The target is a MobA-like NTP transferase domain-containing protein from Endozoicomonas.

Target sequence: MSADLTKPVDCLITAAGLSSRMGRWKMMLPFSNRELNRESNREQDGSETILDCSIANALCFCQRVILVTGYRGEEIHSRYENHPRIKLVHNRSYSLGLFSSIQTGISHCETDYLFITHGDMPLIPPTVFSELWRQRDFDTLFPVVSTVDEQPGHPVLLHRSAFEAVLNAPSHSRMRSLLLAGPHRYISVGTDAIHQDIDTPERYQQLQLA

Starting minibinder sequence: MPARTVEEAIRQSEENLERFRREGEEEFENPDPSLTPEQAAENRAVYELMSEFAQAWLDAFKARQ

In silico complex, binder last:
Amino acid sequence: MSADLTKPVDCLITAAGLSSRMGRWKMMLPFSNRELNRESNREQDGSETILDCSIANALCFCQRVILVTGYRGEEIHSRYENHPRIKLVHNRSYSLGLFSSIQTGISHCETDYLFITHGDMPLIPPTVFSELWRQRDFDTLFPVVSTVDEQPGHPVLLHRSAFEAVLNAPSHSRMRSLLLAGPHRYISVGTDAIHQDIDTPERYQQLQLA
Amino acid sequence: MPARTVEEAIRQSEENLERFRREGEEEFENPDPSLTPEQAAENRAVYELMSEFAQAWLDAFKARQ
């Protein structure tokens, strides 16, 4: 049923980093997004992780996920190796930083458009993906809570015409700085979930009880 | 800044490259007197990076033509 409603767009999810600010590796920490699970009428067995949630949210809309791994990537590959809608890609150069992981994953995109987001953002609702998709065009699209306060969040939507700019930029670049230097628009999505990452133990505890 | 077409995106990228190069040269020749030499060097590095980004975008759009 939901597979017939997915769109011809890949989603690149980065999960290659060290989790330094958490003090421990966060991708496989237990997590359940109770609000989105209720809305999708899905039951969970309590084994869901932060990364599982981030992937599931993208797969509600996108045809597949390109999951870029690095630090402790073998554990991630073992968890998802049999998933038919996840393309696993290992970034051997993950120590160069986040942008190198984006460059590694982008060459595996098979669609005219690409969402880019992070594995530690498990609260992004499918409606953010659908609103960006509705507005899709040549321009790179950044979600913002409102156009009055233009603070870009995630996911970002790229047209394929931007891929070479990403691939040609230095591997230590910042994706946001590069993409803001090209054609882009801000799209009001009306939720601060586009900024909600799990980057500290305090944030993890807060979001577990919500 | 949005662009409607590849040709418009190319023009924007060329204008950005010229602007950042010109502004970087002006910053070097007429630095803000309130800046330390270290701060002025940081400003020049920003203009160089923005020029690199404009070139990357220009190359990407020309390759798609």

Nothing here was measured: the structures were computed, and every statement about binding was inferred from them.

With V6L/A9I/Q12N/F53L in place, the binder was predicted to underperform the starting design. In the binder's first helix, V6 and A9 had rested against target F138, and Q12 had grazed target P183. In its second helix, the ring of F53 had lain across target S173, S177, L178 and A181. The mutant could not be placed reliably on the target, so its new contacts were unknown and no single mutation could be blamed.

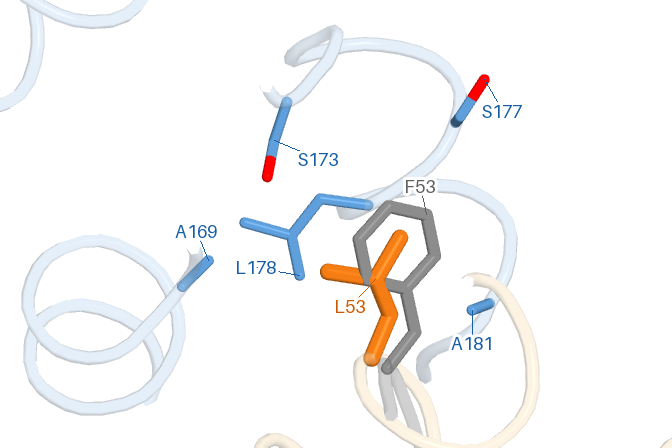
F53L near target S173, S177, L178 and A181, with the old side chain in gray, the new one in orange and target residues in blue. In every panel, a dashed line is a polar contact in that particular model; the text counts only contacts that most of the models share.

The predicted effect of A56L on affinity was strongly beneficial. The alanine, in the second helix, had only just reached target A165 and N168, whereas leucine settled against both and extended to A169. The larger nonpolar side chain probably filled space that a methyl group had left empty. Binder A3 also gained a backbone-to-backbone hydrogen bond with target F138, although binder A9 and F61 lost touch with that residue. This mutant became the running best.

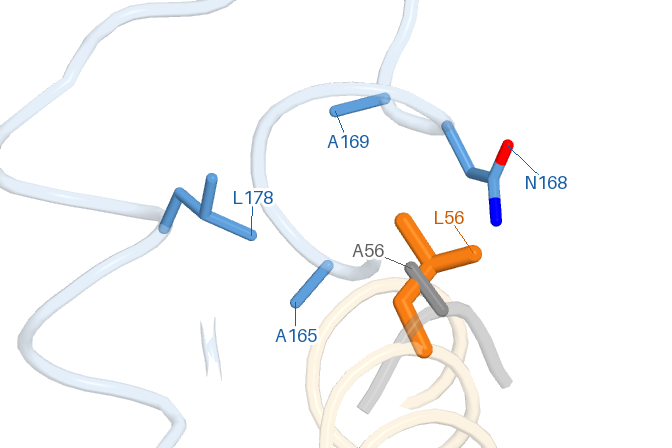
A56L beside target A165, N168, A169 and L178.

The modeled complex suggested that R4K, versus the running best, did not appreciably change binding. Arginine and lysine, both long and positively charged, made the same glancing contact from the binder's N-terminal loop to target D137 and F138. Elsewhere, binder R64 lost a contact with target R160 at no evident cost. The mutation was not kept.

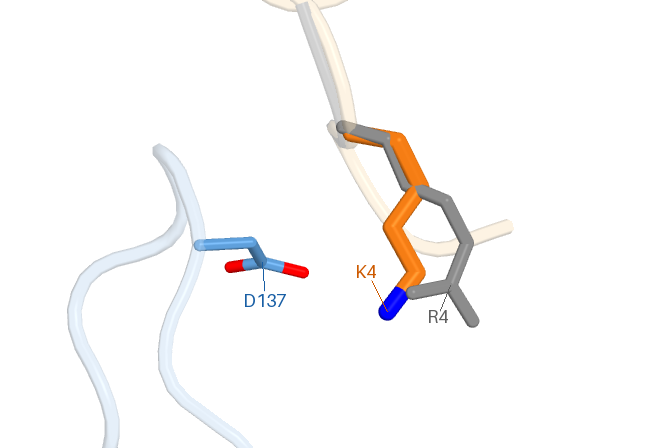
R4K next to target D137.

The binder was next modified through R4K/A60K/F61Y/R64Q, and its predicted affinity fell sharply. Along the second helix, A60 had sat against target E164 and A165, F61 against S161 and P183, and R64 against R160 and S161. No trustworthy arrangement of the complex emerged. Since R4K alone had been harmless, suspicion fell on the helix mutations. A long lysine in place of a closely held alanine was a plausible, though unproven, source of crowding.

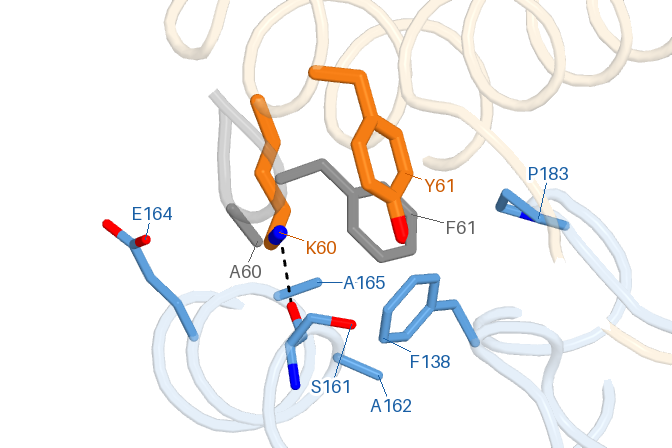
A60K and F61Y among target F138, S161, A162, E164, A165 and P183.

According to the structural model, F53V greatly decreased binding, leaving the binder without a well-defined position on the target. Here the loss belonged to one mutation. Valine is hydrophobic, but it is too short to cover the surface from target S173 to A181 as phenylalanine had, and its branching near the backbone suits a helix less well. Either property could have contributed.

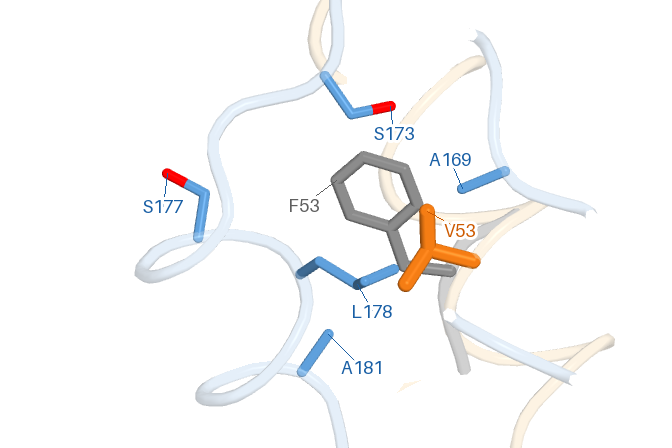
F53V facing target A169, S173, S177, L178 and A181.

With T5N/F20L/F53W/R64K in place, the binder was predicted to underperform the running best by a wide margin. Binder T5, in the loop, had brushed target F138; F20, in the first helix, had leaned on A181; and R64 had met R160 and S161. The mutant's binding mode was too uncertain to read. Tryptophan preserved an aromatic ring at position 53 and may have been too bulky there, but the accompanying mutations left that question open.

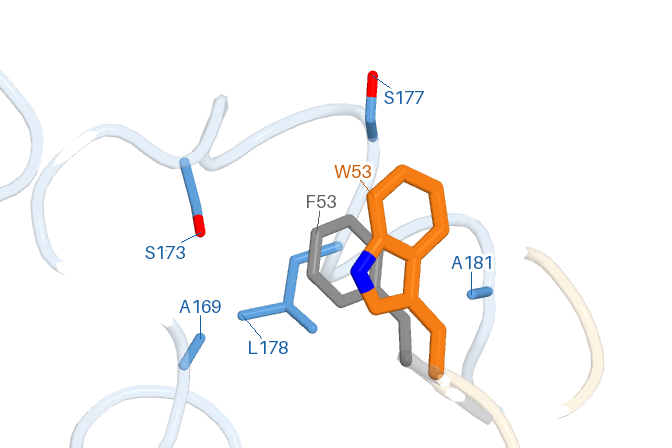
F53W alongside target A169, S173, S177, L178 and A181.

The expected effect of A3V/M50D/F53I/F61Y on affinity was severely detrimental. Binder A3 had been hydrogen-bonded through the backbone to target F138 and D139, while M50, in the second helix, had lain against S177 and A181. Again the model found no dependable placement. Aspartate brought a charge to a largely nonpolar contact, and isoleucine removed the ring at position 53, as valine had. Both were reasonable suspects, though neither could be separated from A3V and F61Y.

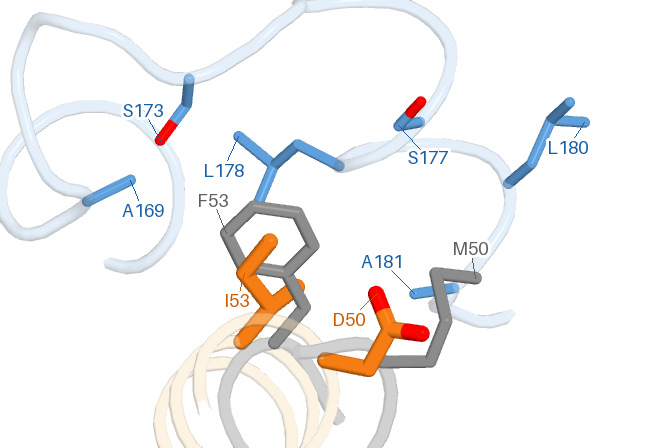
F53I and M50D near target S173, S177, L178, L180 and A181.

The modeled complex suggested that M50W, versus the running best, loosened binding considerably. Methionine had reached target S177 and A181, but tryptophan kept no consistent contact with the target. A slender, flexible chain apparently fitted where a broad, rigid ring did not. The changes spread: binder N16 lost its hydrogen bond to the backbone of target A181, Q12 left P183, and A3 lost its backbone bond with F138. New contacts by binder M1, A3 and A9 did not make up the difference.

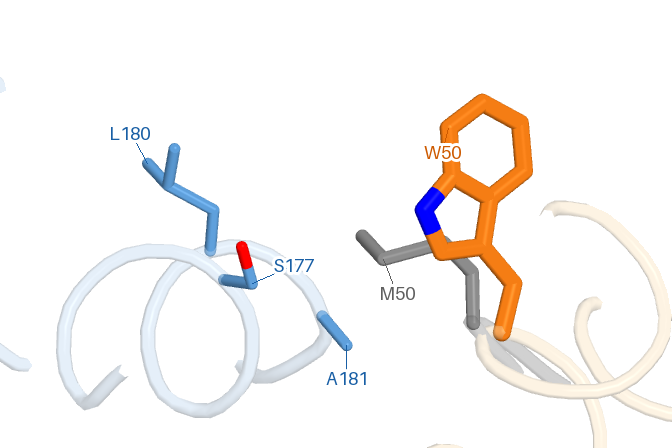
M50W beside target S177, L180 and A181.

The binder was then modified through A3V alone, and its predicted affinity held steady. Valine retained the backbone-to-backbone hydrogen bond and the contact with target F138, and it rested against D139 where alanine had made a backbone hydrogen bond. An interaction that runs through the main chain can often survive a change of side chain, which may explain the tolerance. The running best was unchanged.

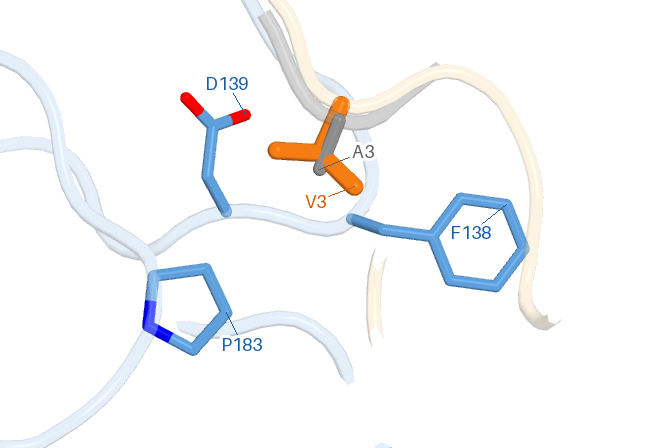
A3V next to target F138, D139 and P183.

According to the structural model, A60N decreased binding markedly. Alanine had fitted against target E164 and A165; asparagine stayed against A165 and formed hydrogen bonds to the backbone of S161 and A165. Binder R4 also gained a salt bridge with target D139. However, binder A3 lost its backbone bonds to F138 and D139, and P2 parted from R185. The larger polar group may have shifted the binder, and it would also have had to shed water to enter the interface. New hydrogen bonds did not guarantee a better complex.

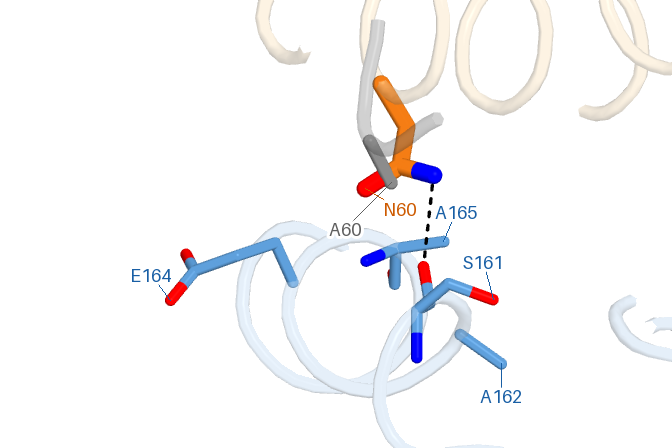
A60N facing target S161, A162, E164 and A165.

With A3S/G24A/W57F/R64Y in place, the binder was predicted to outperform the running best. Serine preserved the backbone bonds of position 3 and added a hydrogen bond to target D139, a natural partner for a hydroxyl. In the second helix, F57 occupied much the same hydrophobic pocket as tryptophan, formed by target A162, A165, L179, G182 and P183. It gave up contact with A181 and replaced a hydrogen bond to the L178 backbone with nonpolar contact. Y64 stayed against target S161 and exchanged R160 for F138 and H159. Position 24, in the first helix, remained out of steady contact, though alanine generally stabilizes a helix better than glycine. This comparison could not divide the credit, and all four mutations were carried forward.

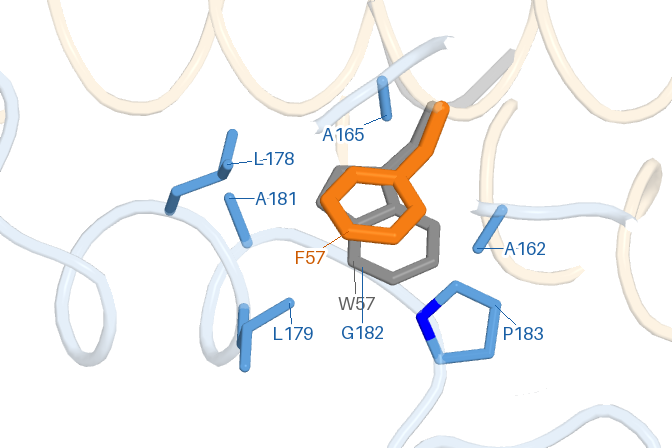
W57F among target A162, A165, L178, L179, G182 and P183.

No appreciable effect on affinity was expected from F57Y. Tyrosine kept the contacts of phenylalanine and added target A181, but its hydroxyl made no hydrogen bond to the target. Binder F53 regained target S173, while F61 lost A162. The pocket seemed to accept either ring, and phenylalanine was retained.

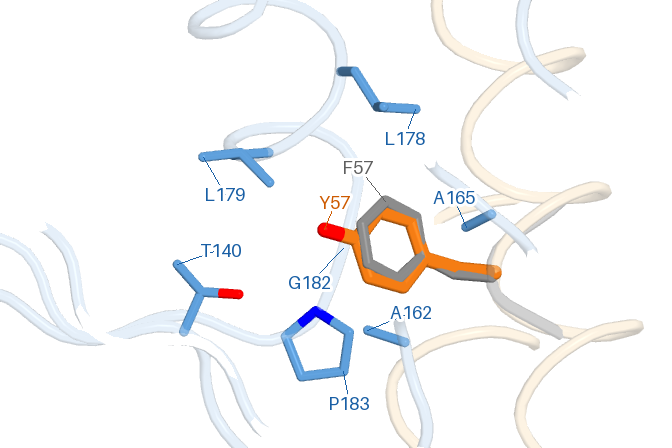
F57Y surrounded by target T140, A162, A165, L178, L179, G182 and P183.

The modeled complex suggested that P2S/Q12R/A60N/Y64F, versus the running best, loosened binding. Serine maintained the loop's contact with target R185. R12 stayed on P183 and added a salt bridge with D139 and a hydrogen bond to the backbone of H184. N60 bonded to the backbone of target S161 and E164 but left A165, and F64 traded F138 for R160. Given its earlier showing alone, A60N was the likeliest liability, and the separate value of the new salt bridge remained unknown.

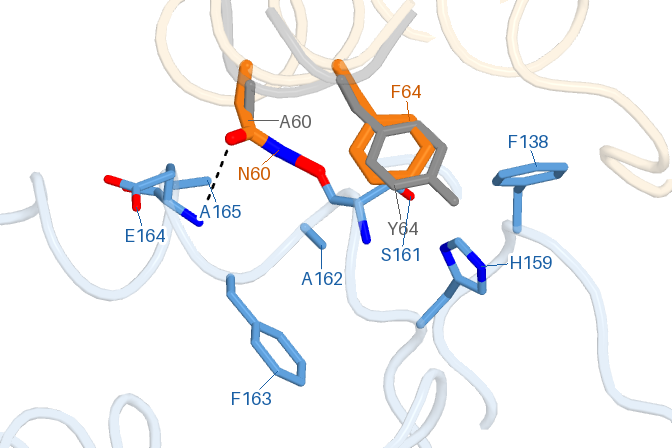
A60N and Y64F near target F138, H159, S161, A162, E164 and A165.

The binder was modified through A54V, and its computed affinity fell steeply. Both residues, in the second helix, only skimmed target A181, so the local contacts did not explain the result. Farther away, binder S3 lost its backbone bonds to target F138 and D139, and P2 lost R185. The branched side chain may have disturbed the binder's own helices.

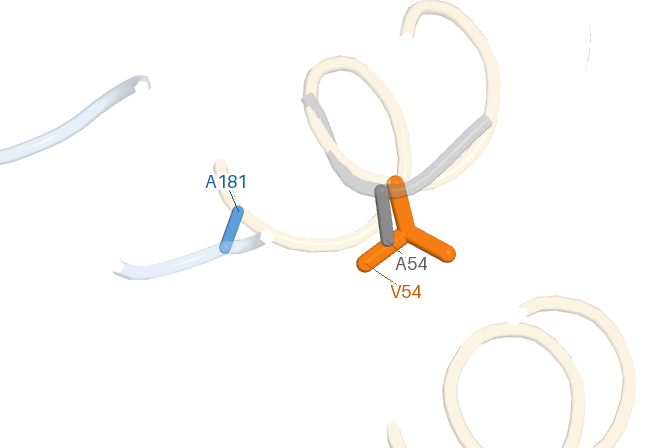
A54V beside target A181.

According to the structural model, Y64R decreased binding. Tyrosine had touched target F138, H159 and S161, whereas the restored arginine reached only S161. The loop again lost its backbone bonds to F138 and D139 and its contact with R185. This reversion isolated a contribution from Y64, whose ring probably suited the neighboring aromatic side chains better than a flexible, charged chain did.

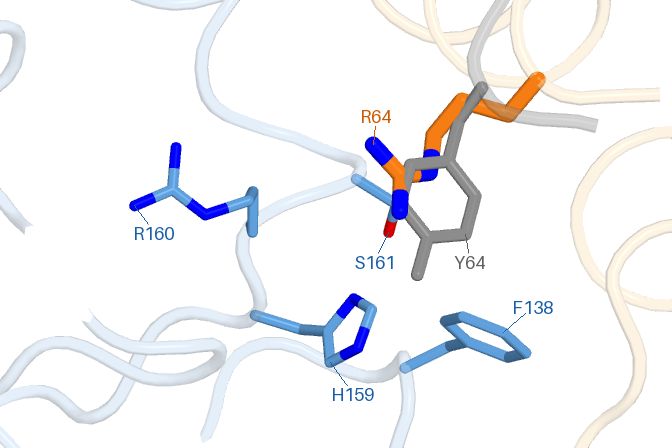
Y64R facing target F138, H159, R160 and S161.

The best design overall carried A3S/G24A/A56L/W57F/R64Y. It was predicted to bind far better than the starting design, with a confidently modeled interface.

Final sequence: MPSRTVEEAIRQSEENLERFRREAEEEFENPDPSLTPEQAAENRAVYELMSEFAQLFLDAFKAYQ

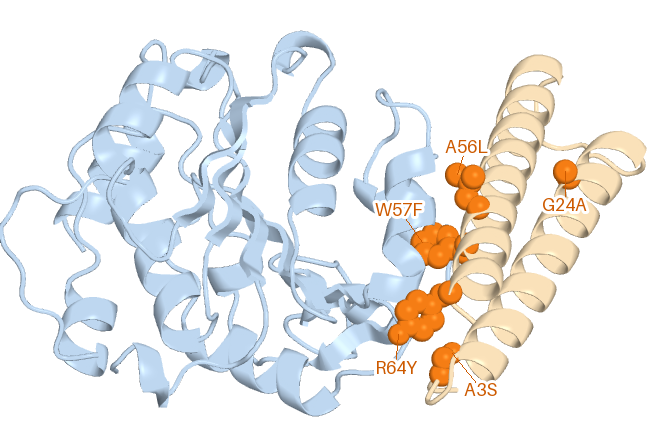
The final complex, with the target in pale blue, the binder in pale orange and the side chains that differ from the start as orange spheres.

The predictions favored a binder whose second helix presented a closely fitted, mostly hydrophobic face to the target. That face called for phenylalanine at 53 against target S177, L178 and A181, leucine at 56 against A165, N168 and A169, phenylalanine or tyrosine in the pocket at 57, and tyrosine at 64 beside F138 and H159. Flexible methionine at 50 and small alanines at 54 and 60 were preferred to the replacements tried. Binder F61 lay against target P183 and was never varied alone, while N16 and F20 supported the interface at A181. The N-terminal loop tolerated modest substitutions at 3 and 4, but loss of its backbone bond to target F138 repeatedly accompanied weaker predicted binding. The models argued against replacing F53, putting tryptophan at 50, enlarging 54 or 60, and adding hydrogen bonds at the expense of fit.